# Exploring a minibinder's interface with ribosomal protein eL30

The target is the archaeal large ribosomal subunit protein eL30.

Target sequence: MAYEVREEAVTLENEIKNVLKSGKVVLGTRQTLKLLKLGKLKVVVMAKTAPPDVVSDVNYYAKLSNVPVLVFSGNSYDLGLLCGKPFPVTLLGVIDLGESRLLELVKGEEEGGK

Starting minibinder sequence: SIENMSPEEGAAKLARIKREDPGAYKRFPERFDAQSEGLNEEQMHRLALRIMKQVVEEARAANQ

Predicted starting complex, target first:
């Protein structure tokens, strides 16, 4: 019986793991918003369950700094586990992508045209 | 023991609990949320390990 060869896809979860290994990030709402306001981030990852006030702040400052925002499909505890923390992480701020292909996911999520 | 785990070891343990005993895992966020207001990262880490220990001990007791 022949097995189908599966092509490895770029997924948000895998590229988060890659940026944690090879890049530079900050974890948590306060540090992520601080660096976002300072223009120090390349990408923000936000848990799907982020509170409305956090979502508003992220979207506002990310637009001002032209920083893409990727929404993680799990809750903040799921994102925390992915980030190697046994506690919730609502925001992940990416300072340096390293070998991660997170920006390819931004293109795939439709960057809206003019 | 659980209370001496690094953040990464604690996350791995908690992920295993989530996978293998989702009912026990469900109690973790509930208890963490109730106790975590105002904590810094080190305090959140220590709280998480304490609650995880409680959840594991309760699961063991329920199986006896």
């Amino acid at each position: 019986m022949a097995y189908e060869v599966r092509e490895e896809a770029v997924t948000l979860e895998n590229e988060i793991k890659n940026v944690l290994k090879s890049g530079k990030v900050v974890l948590g709402t306060r540090q992520t918003l601080k660096l976002l306001k300072l223009g120090k981030l390349k990408v923000v990852v936000m848990a799907k369950t982020a509170p409305p006030d956090v979502v508003s702040d992220v979207n506002y400052y990310a637009k001002l700094s032209n920083v893409p925002v990727l929404v993680f499909s799990g809750n903040s505890y799921d994102l925390g586990l992915l980030c190697g923390k046994p506690f919730p992480v609502t925001l992940l701020g990416v300072i340096d992508l390293g070998e991660s292909r997170l920006l390819e996911l931004v293109k795939g999520e439709e960057e809206g045209g003019k | 023991s659980i209370e001496n785990m690094s953040p990464e070891e604690g996350a791995a343990k908690l992920a295993r609990i989530k996978r293998e005993d989702p009912g026990a895992y469900k109690r973790f966020p509930e208890r963490f949320d109730a106790q975590s207001e105002g904590l810094n990262e080190e305090q959140m880490h220590r709280l998480a390990l304490r609650i995880m220990k409680q959840v594991v001990e309760e699961a063991r007791a329920a199986n006896q």

All structures and binding outcomes here come from computational prediction, not from measurements in the lab.

## A binder loop and the contacts near target K85 and F87

Introduced into the starting binder, D21N is a predicted improvement for binding. Position 21 sits in a binder loop, and neither the aspartate nor the asparagine keeps a steady contact with the target. The substitution removes a negative charge with little change in shape, but the contacts don't explain the gain. This mutant becomes the reference, the best design so far, on which new mutants are built and against which they are judged.

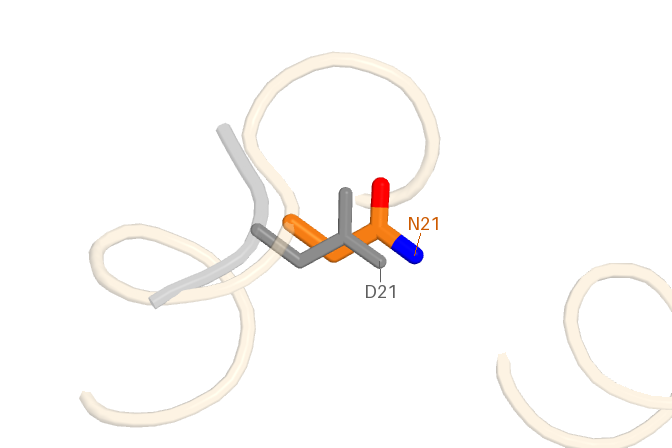
D21N, with the old side chain in gray and the new in orange; target residues, blue in these close-ups, are too distant to appear here. Only one of the repeated predictions is pictured each time, with dashes for its possible hydrogen bonds; the text goes by what most predictions agree on, which may be fewer bonds.

Here's my read on A11E with E41A: probably a large loss in predicted affinity. In the reference, the binder's A11 in helix 1 rests against target G84 and K85, while its E41 in helix 3 forms a salt bridge with target K85 and leans on F87. The mutant cannot be placed on the target with confidence. Crowding at position 11 or the missing salt bridge could be responsible, and this pair cannot separate them.

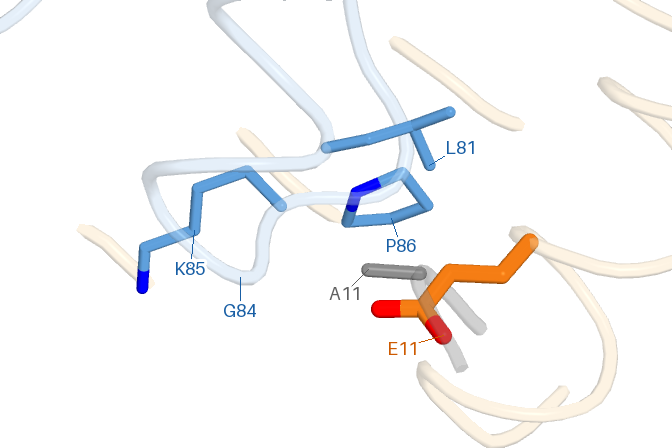
A11E beside target L81, G84, K85 and P86.

The M44K mutant is predicted to engage the target less strongly than the reference does. Like the methionine, the lysine in helix 3 lies against target F87, but the neighboring binder residue H45 loses its contact with that ring. Thinner packing around F87 may account for the loss.

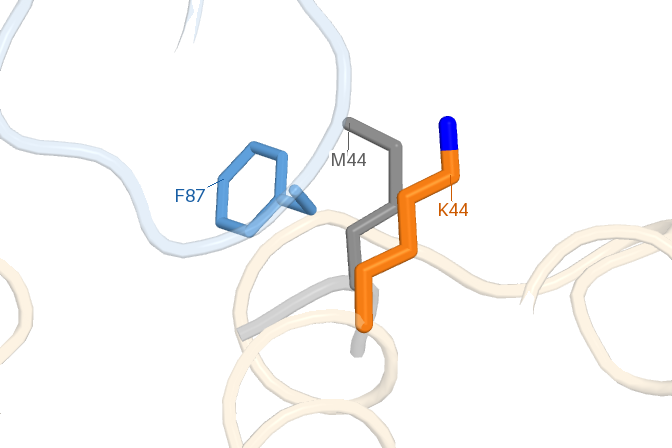
M44K next to target F87.

With A11E alone, the binder is modelled to underperform the reference by a wide margin. Alanine's fit against target G84 and K85 gives way to an uncertain binding mode, so this substitution is damaging even with binder E41 intact. Glycine lets a partner come right up to the target backbone, and a long, charged glutamate probably cannot fit where a methyl group does.

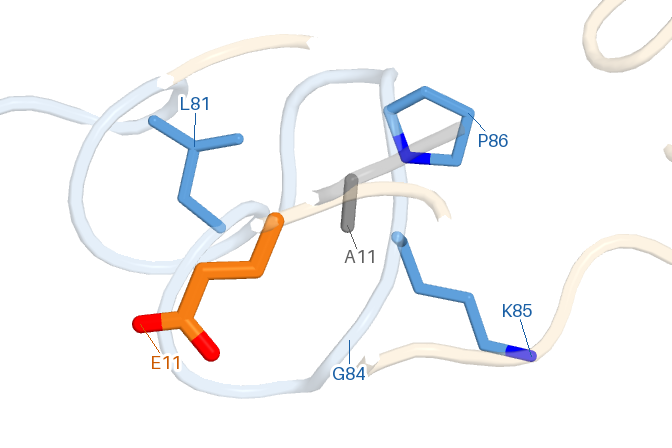
A11E laid onto the reference pose, with target L81, G84, K85 and P86.

## Helix 2 and target Y77

Once F28L is made, binding is expected to fall sharply relative to the reference. The binder's F28, in helix 2, sits against target Y77, and with leucine there no reliable complex emerges. Leucine is still hydrophobic, which suggests that this site needs the reach or flat face of the aromatic ring as well.

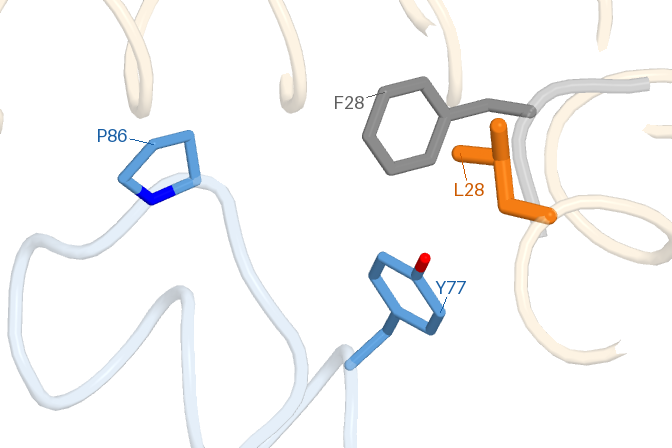
F28L with target Y77 and P86.

In this binder, D33P is a major setback for predicted binding. The aspartate in helix 2 both touches target Y77 and hydrogen bonds to it, whereas proline makes no lasting contact. The backbone hydrogen bond from binder P29 to Y77 goes too. Binder Y25 picks up packing with target Y77 and hydrogen bonds to D78, but these don't compensate. Beyond removing a polar partner for the tyrosine, proline may distort the helix.

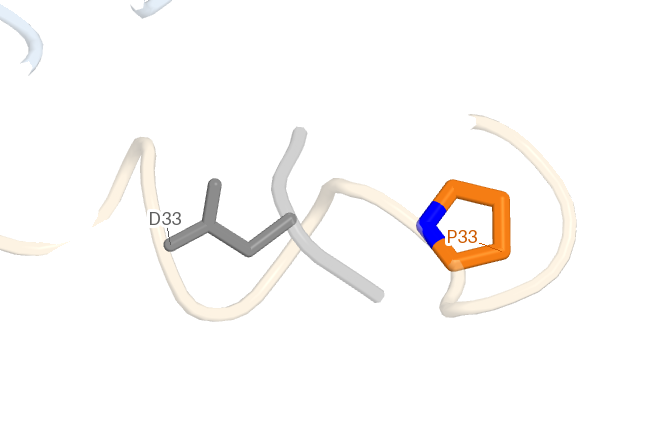
D33P, with the old binder laid onto the new pose and no target residue near enough to draw.

## Helix 1 and target D78, L81 and P86

My read on L14R is a probable steep drop in computed affinity. The binder's L14, in helix 1, nestles against target L81 and P86, both nonpolar. With arginine, the model finds no convincing way to dock the binder. A likely reason is the cost of burying a charged group on this greasy patch.

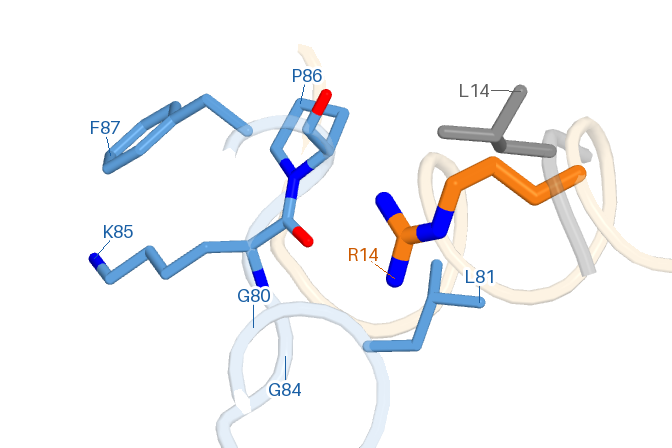
L14R laid onto the reference pose, near target L81, K85, P86 and F87.

The mutant carrying L14N and A48G is predicted to engage the target far less strongly than the reference. Both original residues touch target P86, L14 from helix 1 and A48 from helix 3, and the mutant's placement is uncertain. Asparagine is polar, while glycine removes a methyl group and tends to loosen helices. Either could undermine the packing around the proline.

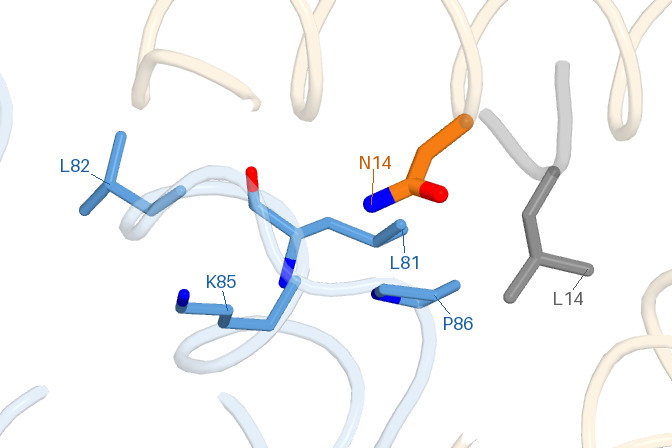
L14N laid onto the reference pose, with target L81, L82, K85 and P86.

With K18Q, the modelled binder performs about like the reference. The helix 1 lysine forms a salt bridge with target D78, and glutamine replaces it with a hydrogen bond to the same residue. A neutral polar partner therefore seems sufficient here. With no clear gain, the reference keeps K18.

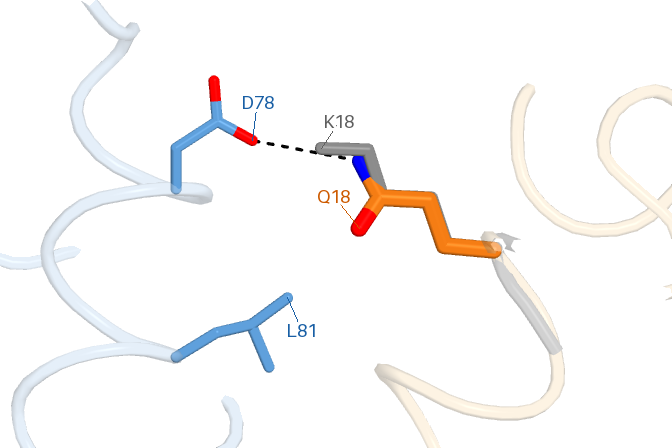
K18Q beside target D78 and L81.

## Across the target's Y77 and F87 rings

Once E8F and F32L are combined, binding is expected to decrease. Binder position 8, in helix 1, only grazes target G84 with either side chain. In helix 2, the binder's F32 spans target Y77, F87 and P88, while leucine keeps the aromatic contacts but no longer reaches P88. That shorter reach is a plausible cause, although an effect of E8F cannot be excluded.

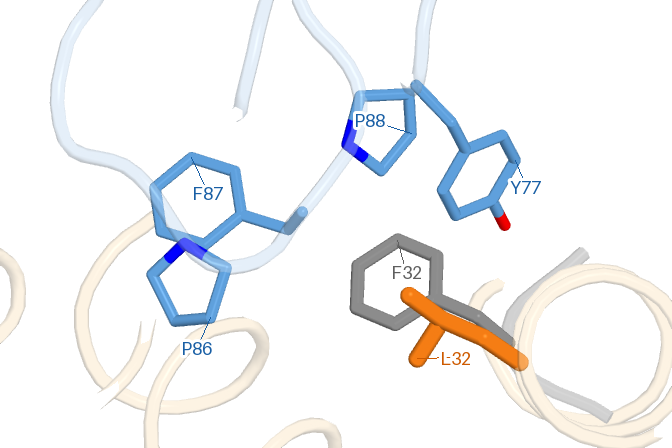
F32L among target Y77, P86, F87 and P88.

Introduced together, P29V and M44K are an improvement for predicted binding. Valine in helix 2 stays against target Y77, though the backbone hydrogen bond that proline made to it disappears. Binder K44 again touches target F87, and binder H45 again loses that contact.

Because M44K alone is a setback on the same reference, the gain points to P29V. Replacing proline may relax helix 2 while keeping a compact nonpolar group beside the tyrosine, though the contacts alone show no advantage. Both substitutions carry forward, so the reference now has D21N, P29V and M44K.

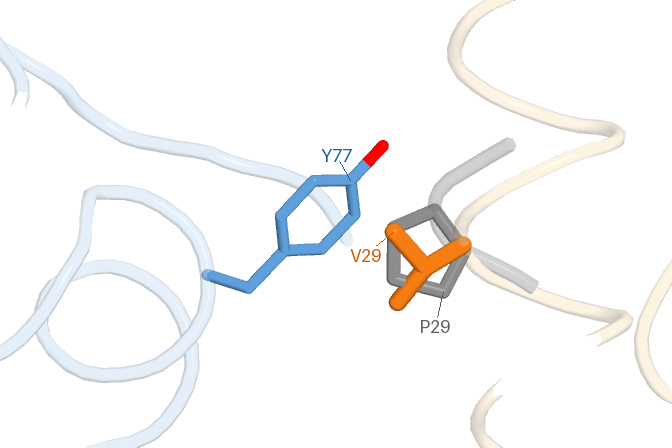
P29V next to target Y77.

Here's my read on F32I with A48W: probably a large loss in modelled affinity against the new reference. Binder F32 normally meets target Y77, F87 and P88, and binder A48 lies against target P86. The mutant has no dependable docked arrangement. Isoleucine may cover too little of the first site, or tryptophan may overfill the second.

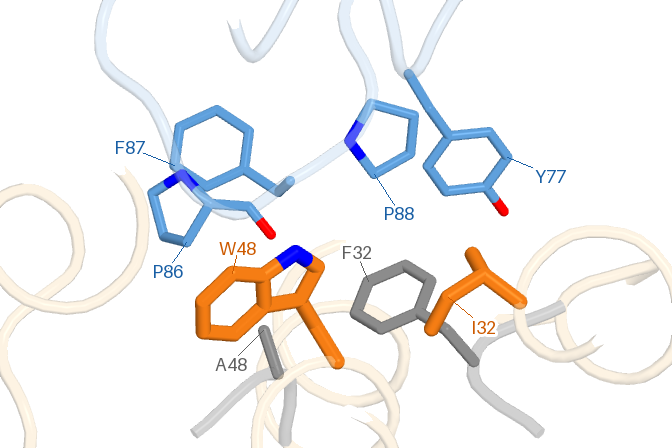
F32I and A48W with target Y77, P86, F87 and P88.

## Between the target's G84–P88 loop and Y77

The mutant with A11R and F28T is predicted to engage the target much less strongly than the reference. It alters the binder's contacts with target G84 and K85 at one site and Y77 at the other, and its position on the target is unresolved. The result fits the single mutants at these positions, since a long, charged residue again replaces alanine and an aromatic ring is again lost. How the damage divides is unknown.

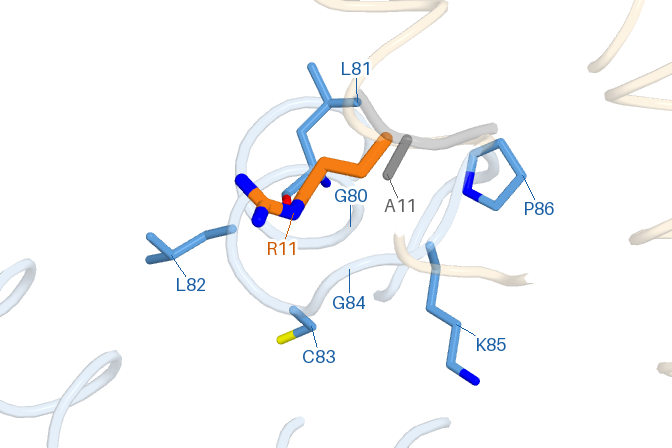
A11R laid onto the reference pose, along target G80 through P86.

With E8V and V29W, the binder is computed to fall far short of the reference. Binder E8 only brushes target G84, whereas V29 sits against target Y77. No trustworthy complex is predicted for the mutant. Crowding by the bulky tryptophan seems the likelier explanation, but neither substitution is tested alone.

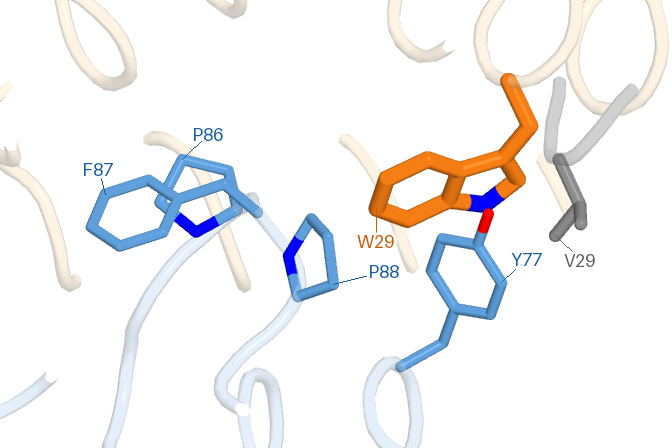
V29W near target Y77, P86, F87 and P88.

Once A15Y and A48W are in place, binding is expected to decrease greatly. The binder's A15, in helix 1, makes glancing contact with target L81, and its A48 rests on target P86. With large aromatics at both positions, the model cannot settle on a binding mode. Both mutants containing A48W fare badly, which hints at limited room beside the proline, although each carries another substitution.

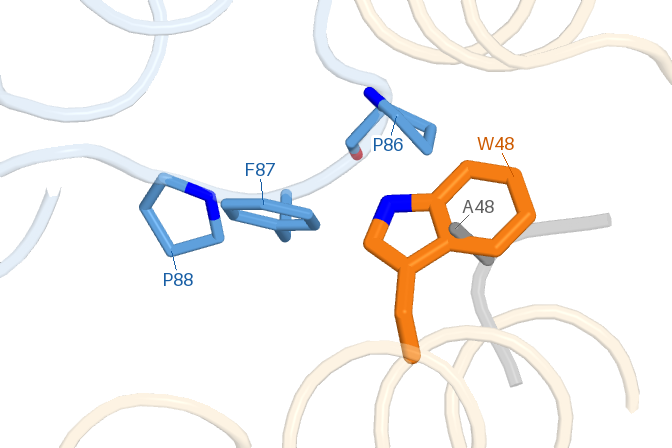
A48W beside target P86, F87 and P88.

Introduced as a pair, F28M and E41I are a predicted setback for binding. Methionine fails to hold the contact that phenylalanine makes with target Y77. Isoleucine still touches target F87 but cannot form glutamate's salt bridge with target K85. Binder H45 regains its contact with F87, which is apparently too little to offset these losses.

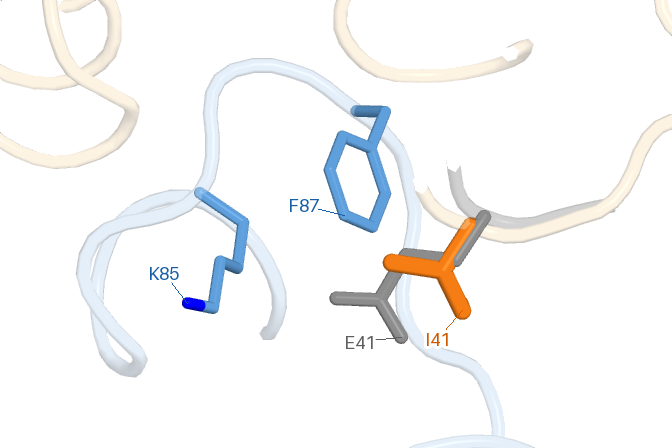
E41I with target K85 and F87.

My read on L14E is that predicted affinity probably drops a long way. The binder adopts a different pose: where leucine met target L81 and P86, glutamate lies against target N75, S76 and Y77. It hydrogen bonds to the S76 side chain and the backbones of S76 and Y77. As with arginine, a charge seems poorly suited to the original nonpolar patch, and new hydrogen bonds elsewhere don't make up for leaving it.

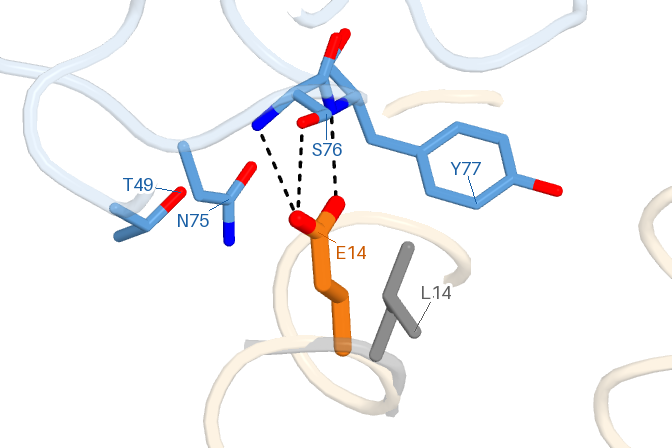
L14E with target T49, N75, S76 and Y77, the old binder laid onto the new pose.

## The edge of helix 2

The mutant combining Y25F and F28I is expected to engage the target far less strongly than the reference. Binder Y25, in helix 2, only skims target Y77 and L81, and phenylalanine there settles more fully against Y77. However, isoleucine at position 28 makes no steady contact, and binder F32 and D33 both stop packing against that tyrosine. The helix appears to lose much of its grip on Y77, in keeping with other replacements of F28, though Y25F may contribute.

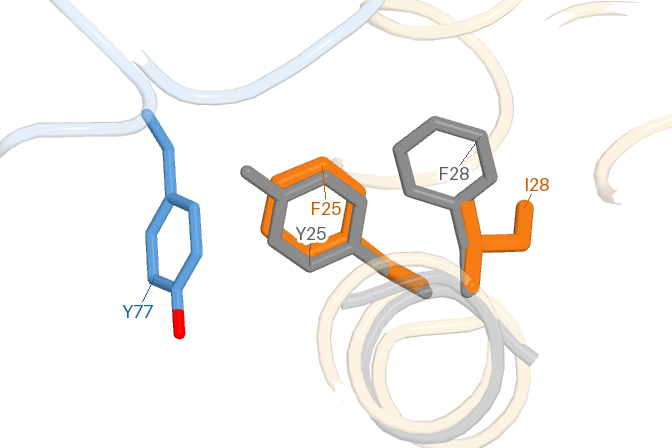
Y25F and F28I around target Y77, with the old binder laid onto the new pose.

With Y25V, the binder is predicted to underperform the reference badly. The tyrosine's light contacts with target Y77 and L81 vanish, and valine makes no steady ones of its own. Such marginal contacts don't explain so large a loss. The ring may help support the binder's fold, or valine may suit this point in the helix poorly.

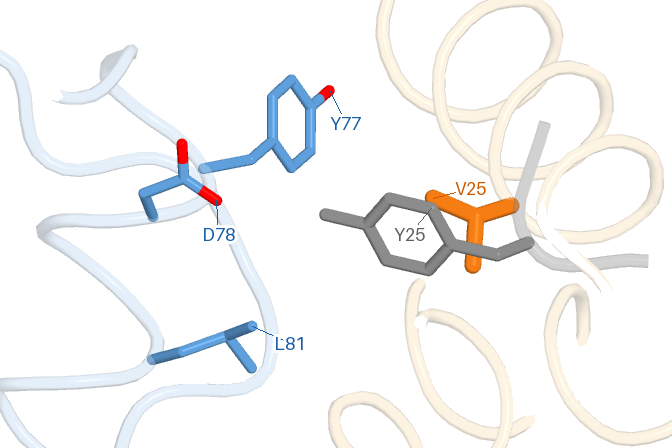
Y25V near target Y77, D78 and L81.

## What eL30 wants from a binder

The best design overall carries D21N, P29V and M44K. It is predicted to bind far better than the starting design, and its interface is modelled with confidence.

Final sequence: SIENMSPEEGAAKLARIKRENPGAYKRFVERFDAQSEGLNEEQKHRLALRIMKQVVEEARAANQ

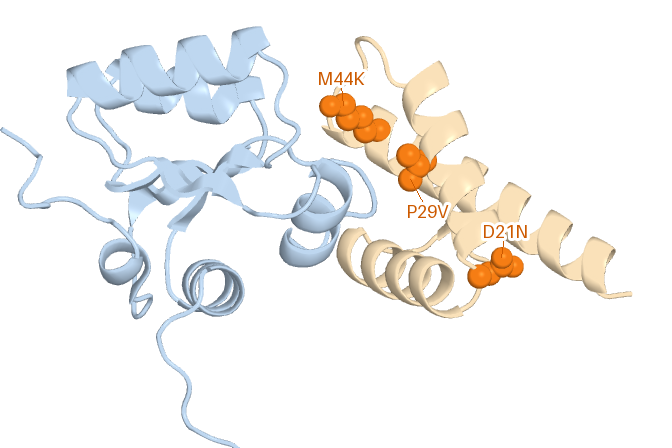
The final complex, with the target in pale blue, the binder in pale orange and the side chains that differ from the start as orange spheres.

The predictions favor a binder that surrounds target Y77 while fitting closely against the G84–P88 loop. On binder helix 2, that means aromatic rings at F28 and F32, the latter reaching across to target F87 and P88, and a hydrogen bond partner for Y77 at D33. A compact valine is preferred to proline at binder position 29, and Y25 is worth keeping despite its light contact.

Along the target loop, the predictions favor a hydrophobic binder L14 against target L81 and P86, with small side chains at binder A11 and, less certainly, A48. Binder E41 supplies a salt bridge to target K85, though its value is never isolated, and either lysine or glutamine at binder position 18 can partner target D78. Binder N21 helps without a steady contact, while K44, which touches target F87, has no demonstrated benefit of its own.

The changes to avoid, by these predictions, are long, charged residues at binder positions 11 and 14, proline at 33, and loss of the ring at 25 or 28. Bulky aromatics at 15, 29 and 48 also look risky, although that evidence comes only from paired substitutions.